# Side-chain replacements in a helical minibinder against Cas2

The starting design was a 92-residue minibinder that lay with its first and third helices against the bacterial CRISPR-associated endoribonuclease Cas2. All structures and binding effects described here were computed, not measured.

Target sequence: MWMTVMFDLPVVEKAEQKAATAFRNTLLDMGFEMAQFSVYMRFCSSQGEVDTYSKRVEAALPEGGKVNILTFTDRQYERIQTFHGRNRQTPQKAPDQYDLF

Starting design: MYKEAYRRLFRKALRLFEAVLAEAEREGPRFDVRRALREFRREADRIRREYREAGRRYGREAEAAGDGYAEQTEASAEMEFTLAEILLRDLQ

Structure prediction before any mutation:
Amino acid sequence: MWMTVMFDLPVVEKAEQKAATAFRNTLLDMGFEMAQFSVYMRFCSSQGEVDTYSKRVEAALPEGGKVNILTFTDRQYERIQTFHGRNRQTPQKAPDQYDLF
Amino acid sequence: MYKEAYRRLFRKALRLFEAVLAEAEREGPRFDVRRALREFRREADRIRREYREAGRRYGREAEAAGDGYAEQTEASAEMEFTLAEILLRDLQ
Repeated sequence: MWMTVMFDLPVVEKAEQKAATAFRNTLLDMGFEMAQFSVYMRFCSSQGEVDTYSKRVEAALPEGGKVNILTFTDRQYERIQTFHGRNRQTPQKAPDQYDLF
Repeated sequence: MYKEAYRRLFRKALRLFEAVLAEAEREGPRFDVRRALREFRREADRIRREYREAGRRYGREAEAAGDGYAEQTEASAEMEFTLAEILLRDLQ
């Protein structure tokens, strides 16, 4: 099953921006993968693992932040990947030709 | 200024997702999935139009800042729309 964290964080002030970056890094350290800037996903082998990580995510949430935590089946996760594969984004950065020098 | 505009649109997307789930939970077996999908898609399309309008209004400022915030909030909103669609379809 795939645990999904969707969040909205304040990012106006520098302290808020730093807290948001720290929260995203905390999710990565827990084994979440970034699906989008505010959407992170982690494979969990059991509901107990989901419950454990849900508590950790809630504890790490910055002040003024909001988080939604959902669980998707493996089949649903595969459909998410297929859907986003069809909606390809332009590469954020092509190989930089100037860097060859 | 542009960050507040784009965050507001992303917050609308998050609230739309929350509202659909809350309604499904409240109504249980009586939840009308077909109606909910139609309404969800209509509201998602409204948010997409607001993102296009924000792009016309703040696009130069956002591009000059160079931090990718506008694109990242829009990509996150689209992911949320995808997740909601998959969940709603599986309730049928």

Helix 1 crossed the target's strands, with F17 against target M6 and L70, and with R7 and E18 forming salt bridges to target D8 and K66, respectively. Helix 3 ran from the loop at target F37 to the helical surface around target Q76, R79 and I80, presenting the hydrophobic residues M79, L83, I86 and L87.

Each step was made from, and compared with, the best design so far, called the reference. Residues belong to the binder unless marked as the target's.

## Step 1: L21D+D90G

L21D+D90G was predicted to destabilize the complex severely, and the starting design remained the reference. L21 had rested against target L70, while D90 had hydrogen-bonded to target Q76 and formed a salt bridge with target R79. The variant could not be placed reliably. Either a charge beside leucine or the loss of the D90 carboxylate could have been responsible.

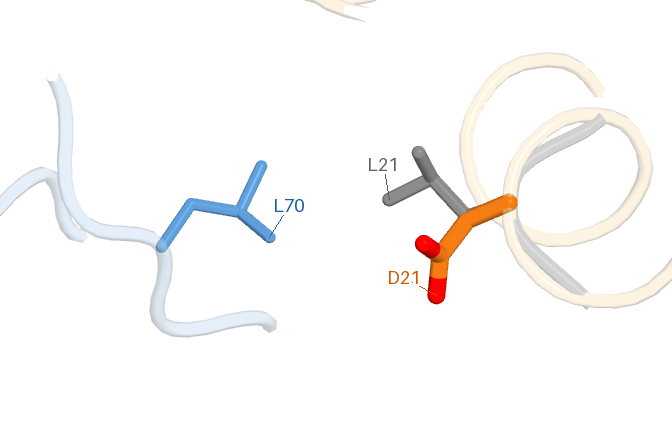
L21D overlaid on the reference pose near target L70, with the old side chain gray, the new one orange and the target residue blue. Here and below, any dashes link polar atoms that lie close in one sampled model; a bond that most other predictions lack is treated as absent in the text.

## Step 2: L21Q+D90L

L21Q+D90L was predicted to diminish binding sharply and was dropped. Again no dependable binding mode emerged. Glutamine is uncharged and leucine suits a helix, yet the pair still gave up a hydrophobic partner for target L70 and a charged one for target R79.

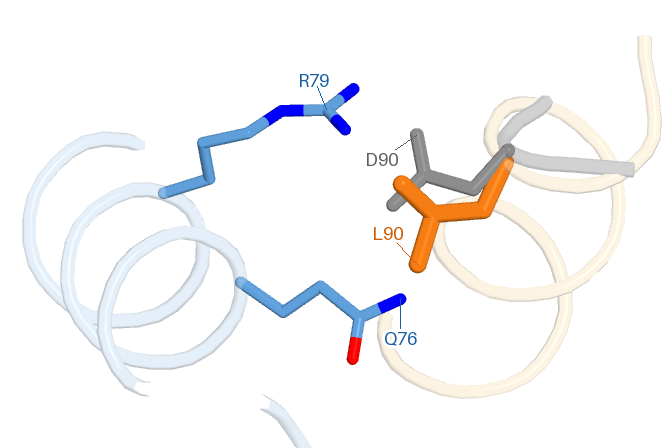
D90L overlaid on the reference pose beside target Q76 and R79.

## Step 3: R15D+Q72E+E80V

R15D+Q72E+E80V was predicted to stabilize the complex and became the reference. R15 had lacked a steady partner, whereas D15 formed a salt bridge with target K66. Position 72 stayed against target F37, and V80 offered target M6 a nonpolar neighbor in place of a carboxylate. Both the charge pairing and the hydrophobic match were plausible contributors, but neither was tested alone.

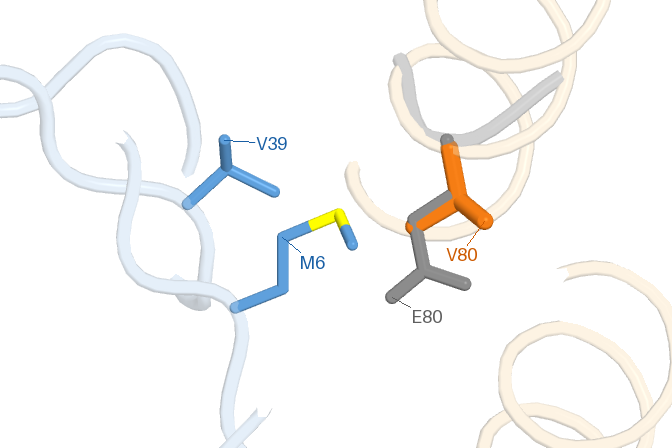
E80V with target M6 and V39.

## Step 4: M79F

M79F left predicted binding essentially unchanged, so methionine stayed. The ring met the same target residues, A35, Q36, V39, I80 and H84, although nearby contacts slipped, including that of L83 with target M6. The site appeared to accept a bulkier hydrophobic group without rewarding it.

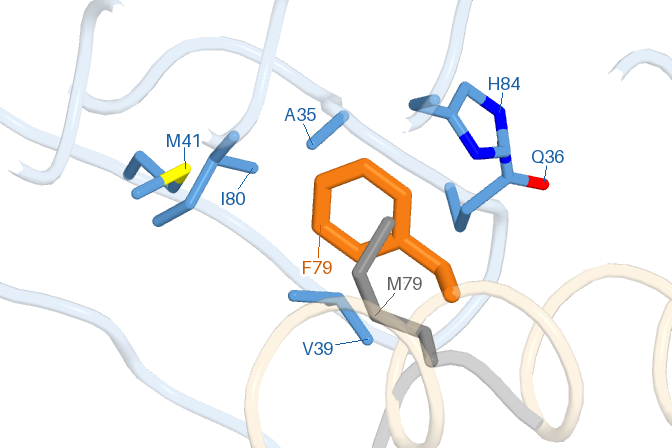
M79F among target A35, Q36, V39, M41, I80 and H84.

## Step 5: R11Y+A75L

The pair R11Y+A75L was predicted to diminish binding and was not kept. Tyrosine still lay against target D8 and K66 but lost arginine's salt bridge to that aspartate. This may have outweighed any relief from removing a positive charge near the lysine. L75, like alanine, only grazed target Q36.

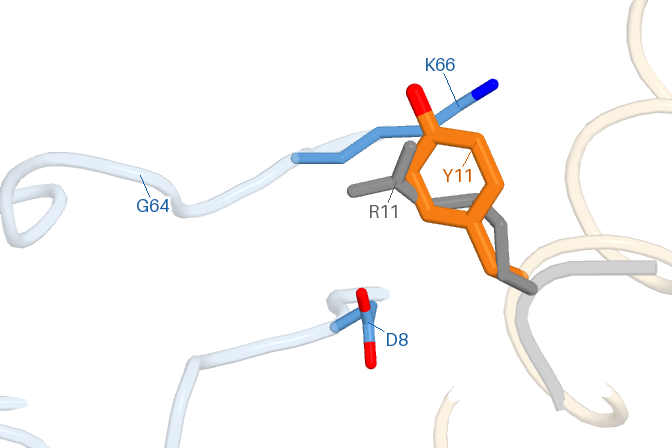
R11Y beside target D8, G64 and K66.

## Step 6: R7V+A75G+L87Y

Together, R7V+A75G+L87Y were predicted to destabilize the complex, and the reference stood. R7 had made a salt bridge with target D8 and hydrogen bonds to the backbone of target L9 and G64; the short valine hardly reached that surface. Y87 lost leucine's contact with target F72, and G75 may have loosened helix 3. Any of these could have contributed.

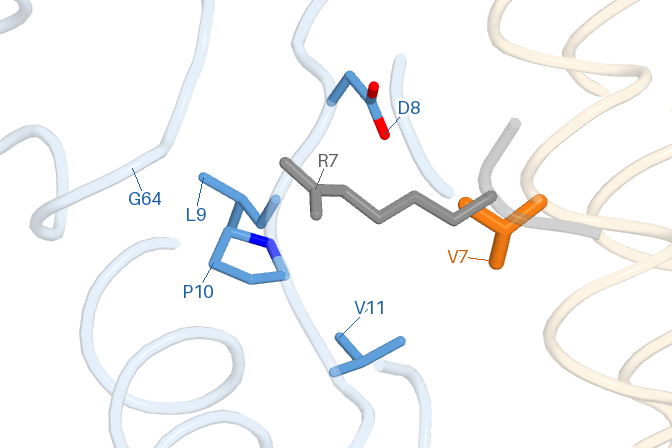
R7V with target D8, L9, P10, V11 and G64.

## Step 7: E72A+V80W+D90Q

E72A+V80W+D90Q was predicted to diminish binding greatly and was discarded. With no trustworthy arrangement to inspect, the causes could only be inferred. Tryptophan may have crowded the space valine occupied beside target M6, alanine offered less surface to target F37, and glutamine lacked the charge to pair with target R79.

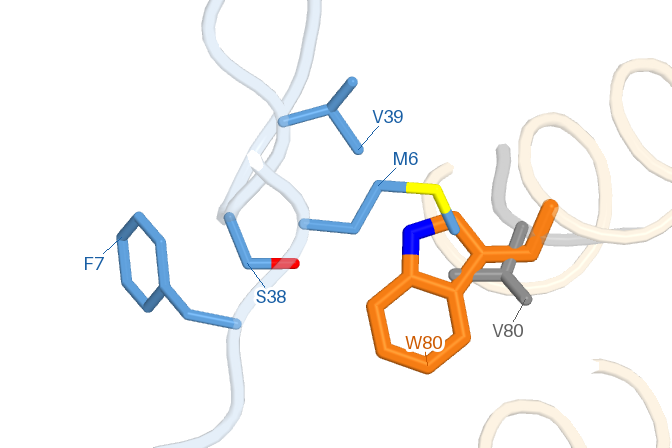
V80W near target M6, F7, S38 and V39.

## Step 8: D15W+L87Q

D15W+L87Q was predicted to boost binding, and both replacements were carried forward. Q87 kept leucine's contact with target F72 and added a hydrogen bond to the backbone of target T71, a suitable partner for an amide. W15 gave up the salt bridge to target K66 without finding a steady contact, so that bridge appeared dispensable. The two contributions were not separated.

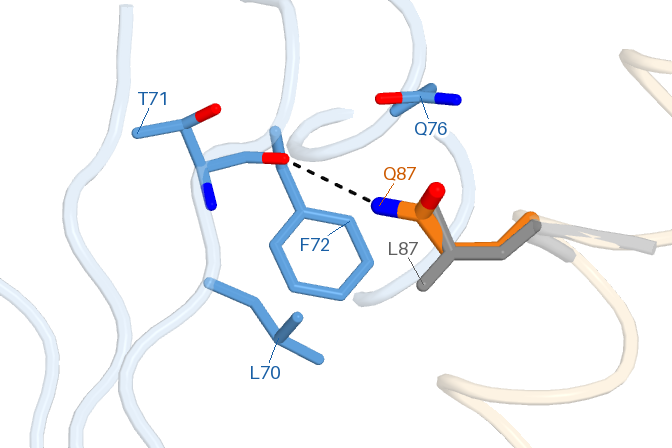
L87Q beside target L70, T71, F72 and Q76.

## Step 9: I86Q

On its own, I86Q was predicted to destabilize the complex strongly, so isoleucine was retained. I86 had nestled among target Q76, R79, I80 and F83. Glutamine exchanged that packing for a hydrogen bond to target R79, and M79 lost touch with target I80. This helical patch seemed to need nonpolar bulk far more than another polar link.

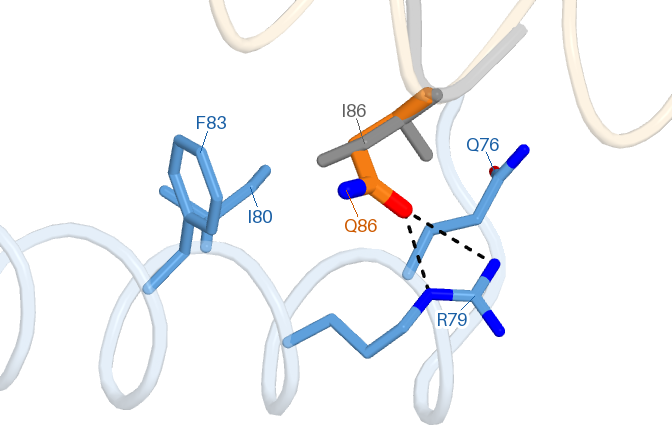
I86Q among target Q76, R79, I80 and F83.

## Step 10: S76L+D90Y

Binding was predicted to diminish steeply with S76L+D90Y, which was set aside. The small S76 had hydrogen-bonded to the backbone of target S38, which a leucine side chain cannot do, and tyrosine removed the charge facing target R79. The variant's placement was too uncertain to show which loss mattered more.

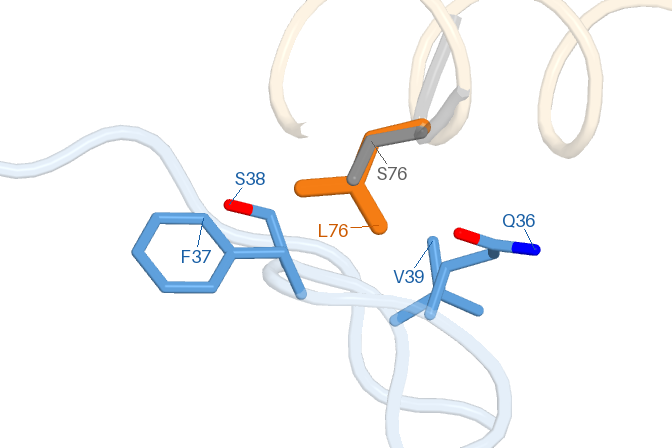
S76L overlaid on the reference pose near target Q36, F37, S38 and V39.

## Step 11: F17Q

F17Q was predicted to stabilize the complex and joined the reference. Glutamine preserved the contacts with target M6 and L70 while adding a hydrogen bond to target N68, which E18 released. R11 also gained hydrogen bonds to the backbone of target D8 and G64. This partly polar stretch of sheet probably suited a side chain able both to pack and to hydrogen-bond.

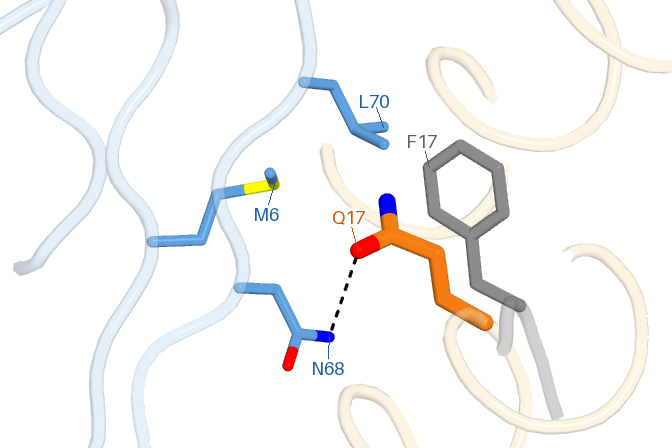
F17Q with target M6, N68 and L70.

## Step 12: F10W+R11N+E72M

The combination F10W+R11N+E72M was predicted to diminish binding and was not adopted. W10 added packing and a backbone hydrogen bond at target F7. However, N11 managed only a hydrogen bond to target D8, losing arginine's salt bridge and backbone links, and M72 stayed against target F37 without glutamate's hydrogen bond to target Q36. The polar losses may have outweighed the added surface.

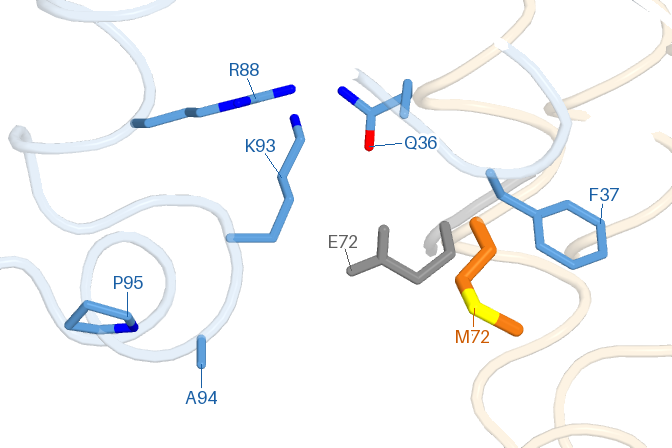
E72M with nearby target residues, including Q36 and F37.

## Step 13: E72F+L83F+D90P

A severe destabilization was predicted for E72F+L83F+D90P, leaving the reference unchanged. No convincing bound structure was obtained. Proline removed the links to target Q76 and R79 and tends to break helices, F83 may have overfilled leucine's place against target F72 and I80, and F72 of the binder could not hydrogen-bond to target Q36.

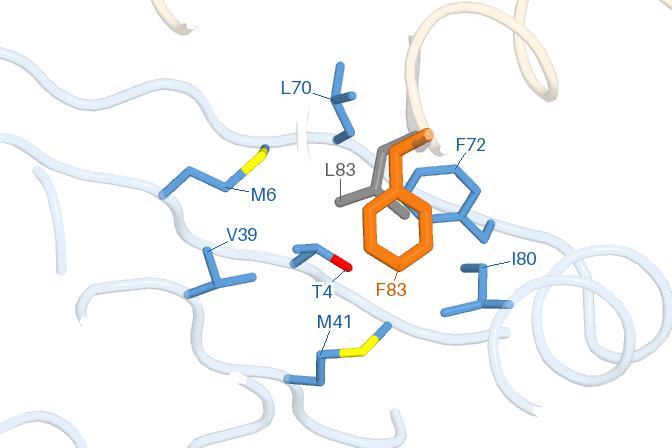
L83F overlaid on the reference pose among target residues including M6, F72 and I80.

## Step 14: E72D+M79H

E72D+M79H was predicted to diminish binding drastically and went no further. The binder's position was unresolved. Histidine brought a polar ring to methionine's site by target A35, V39 and H84, while the shorter aspartate may have fallen short of target Q36.

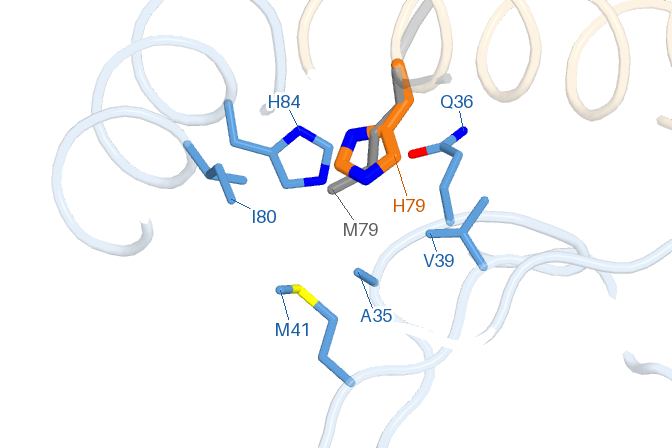
M79H overlaid on the reference pose among target residues including A35, V39 and H84.

## Step 15: M79Y

M79Y alone was predicted to destabilize the complex greatly and was rejected. It yielded no reliable structure, but phenylalanine had been tolerated here in an earlier reference. That pointed to tyrosine's hydroxyl, through its polarity or extra length, as the likely burden in the largely nonpolar site around target A35 and V39.

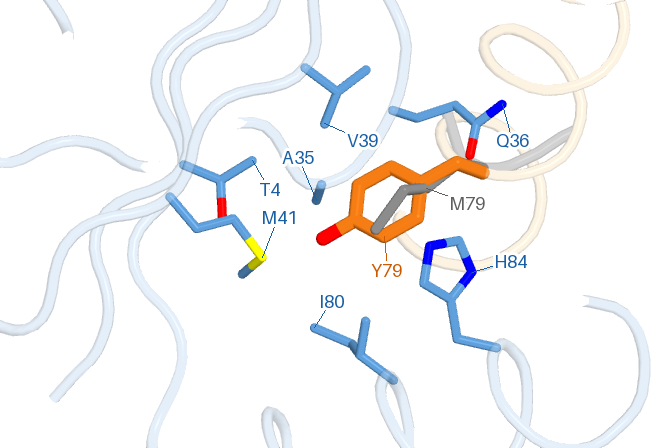
M79Y overlaid on the reference pose near target residues including T4, A35, V39 and H84.

## Step 16: L21W+D67Y

With L21W+D67Y, binding was predicted to diminish sharply, and neither replacement was kept. W21 still touched target L70. In a binder loop, Y67 reached target K93 and L100, where aspartate had only brushed target D99. Hydrogen bonds from R11 to the target D8 backbone and from E72 to target Q36 disappeared, but other contacts formed. These shifts did not readily explain so large a decline.

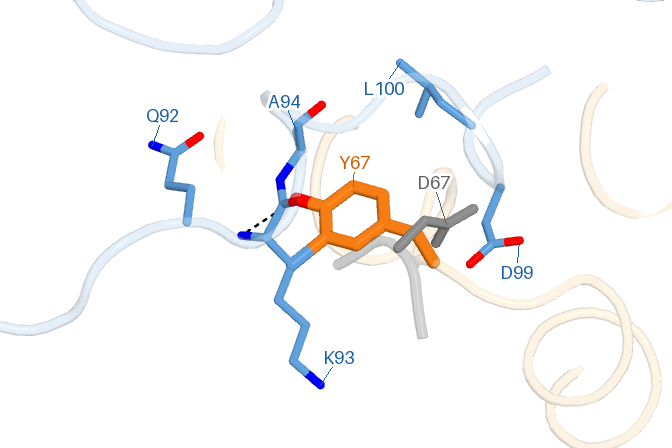
D67Y near target Q92, K93, A94, D99 and L100.

## Step 17: Q87L+R89A

Q87L+R89A was predicted to leave stability about the same, so the reference held. Leucine lost the hydrogen bond to the backbone of target T71 but lay against both target L70 and F72, perhaps an even trade. Position 89 had no lasting target contact in either form.

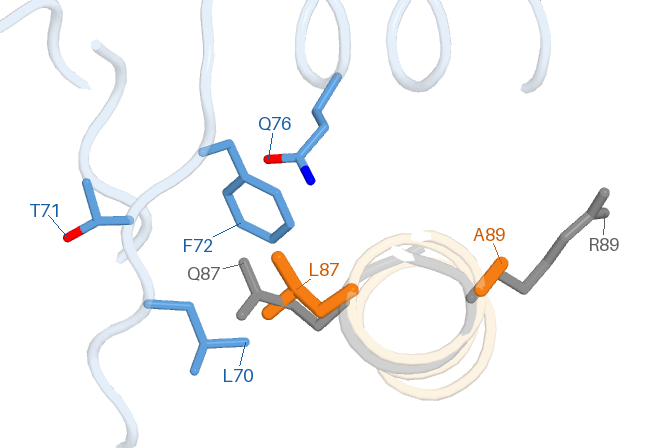
Q87L+R89A with target L70, T71, F72 and Q76.

## Step 18: E72W

E72W was predicted to destabilize the complex, and glutamate stayed. Tryptophan remained against target F37 and reached target P91 and P95, but lost the hydrogen bond to target Q36. Neighboring T73 and A75 lost their contacts with target F37 and Q36, respectively, suggesting that the large ring disturbed the local fit.

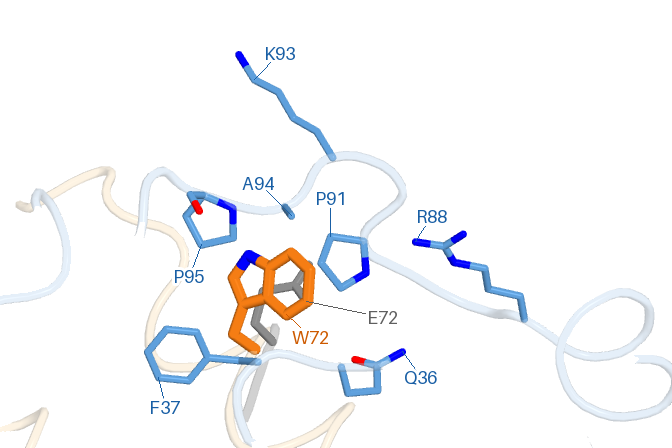
E72W with target residues including Q36, F37, P91 and P95.

## The best design: R15W+F17Q+Q72E+E80V+L87Q

The reference established in step 11 ranked highest and was predicted to bind far better than the start. It combined the replacements of steps 3, 8 and 11, with W15 superseding D15. In this complex, W15 lay against target K66.

Final design: MYKEAYRRLFRKALWLQEAVLAEAEREGPRFDVRRALREFRREADRIRREYREAGRRYGREAEAAGDGYAEETEASAEMVFTLAEIQLRDLQ

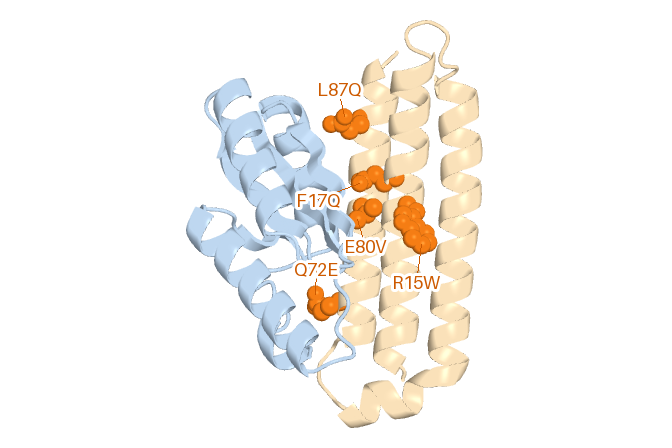
The whole final complex, with the target pale blue, the binder pale orange and the side chains that differ from the start as orange spheres.

## What Cas2 wants from a binder

Along helix 3, the predictions favored a nonpolar center. The clearest evidence came from single replacements: isoleucine far outperformed glutamine at 86, and position 79 accepted methionine or phenylalanine but not tyrosine. V80 and L83 completed this surface against target M6, F72 and I80, and combinations that enlarged either fared badly. On the flanks, the favored design had glutamate at 72 for target Q36, a small hydrogen-bonding residue at 76, and aspartate at 90 for target Q76 and R79. Every variant lacking D90 was predicted to bind far worse, although each carried other replacements too. Position 87 appeared to accept glutamine or leucine.

Along helix 1, the predictions favored glutamine over phenylalanine at 17, beside target N68. Evidence from combined replacements also supported arginines at 7 and 11, facing target D8 and the nearby backbone, and leucine at 21 against target L70.

The predictions argued against polar groups at 79 and 86, against giving up the charge pairs with target D8 and R79, and against adding large aromatic rings merely to reach more surface at the expense of existing hydrogen bonds.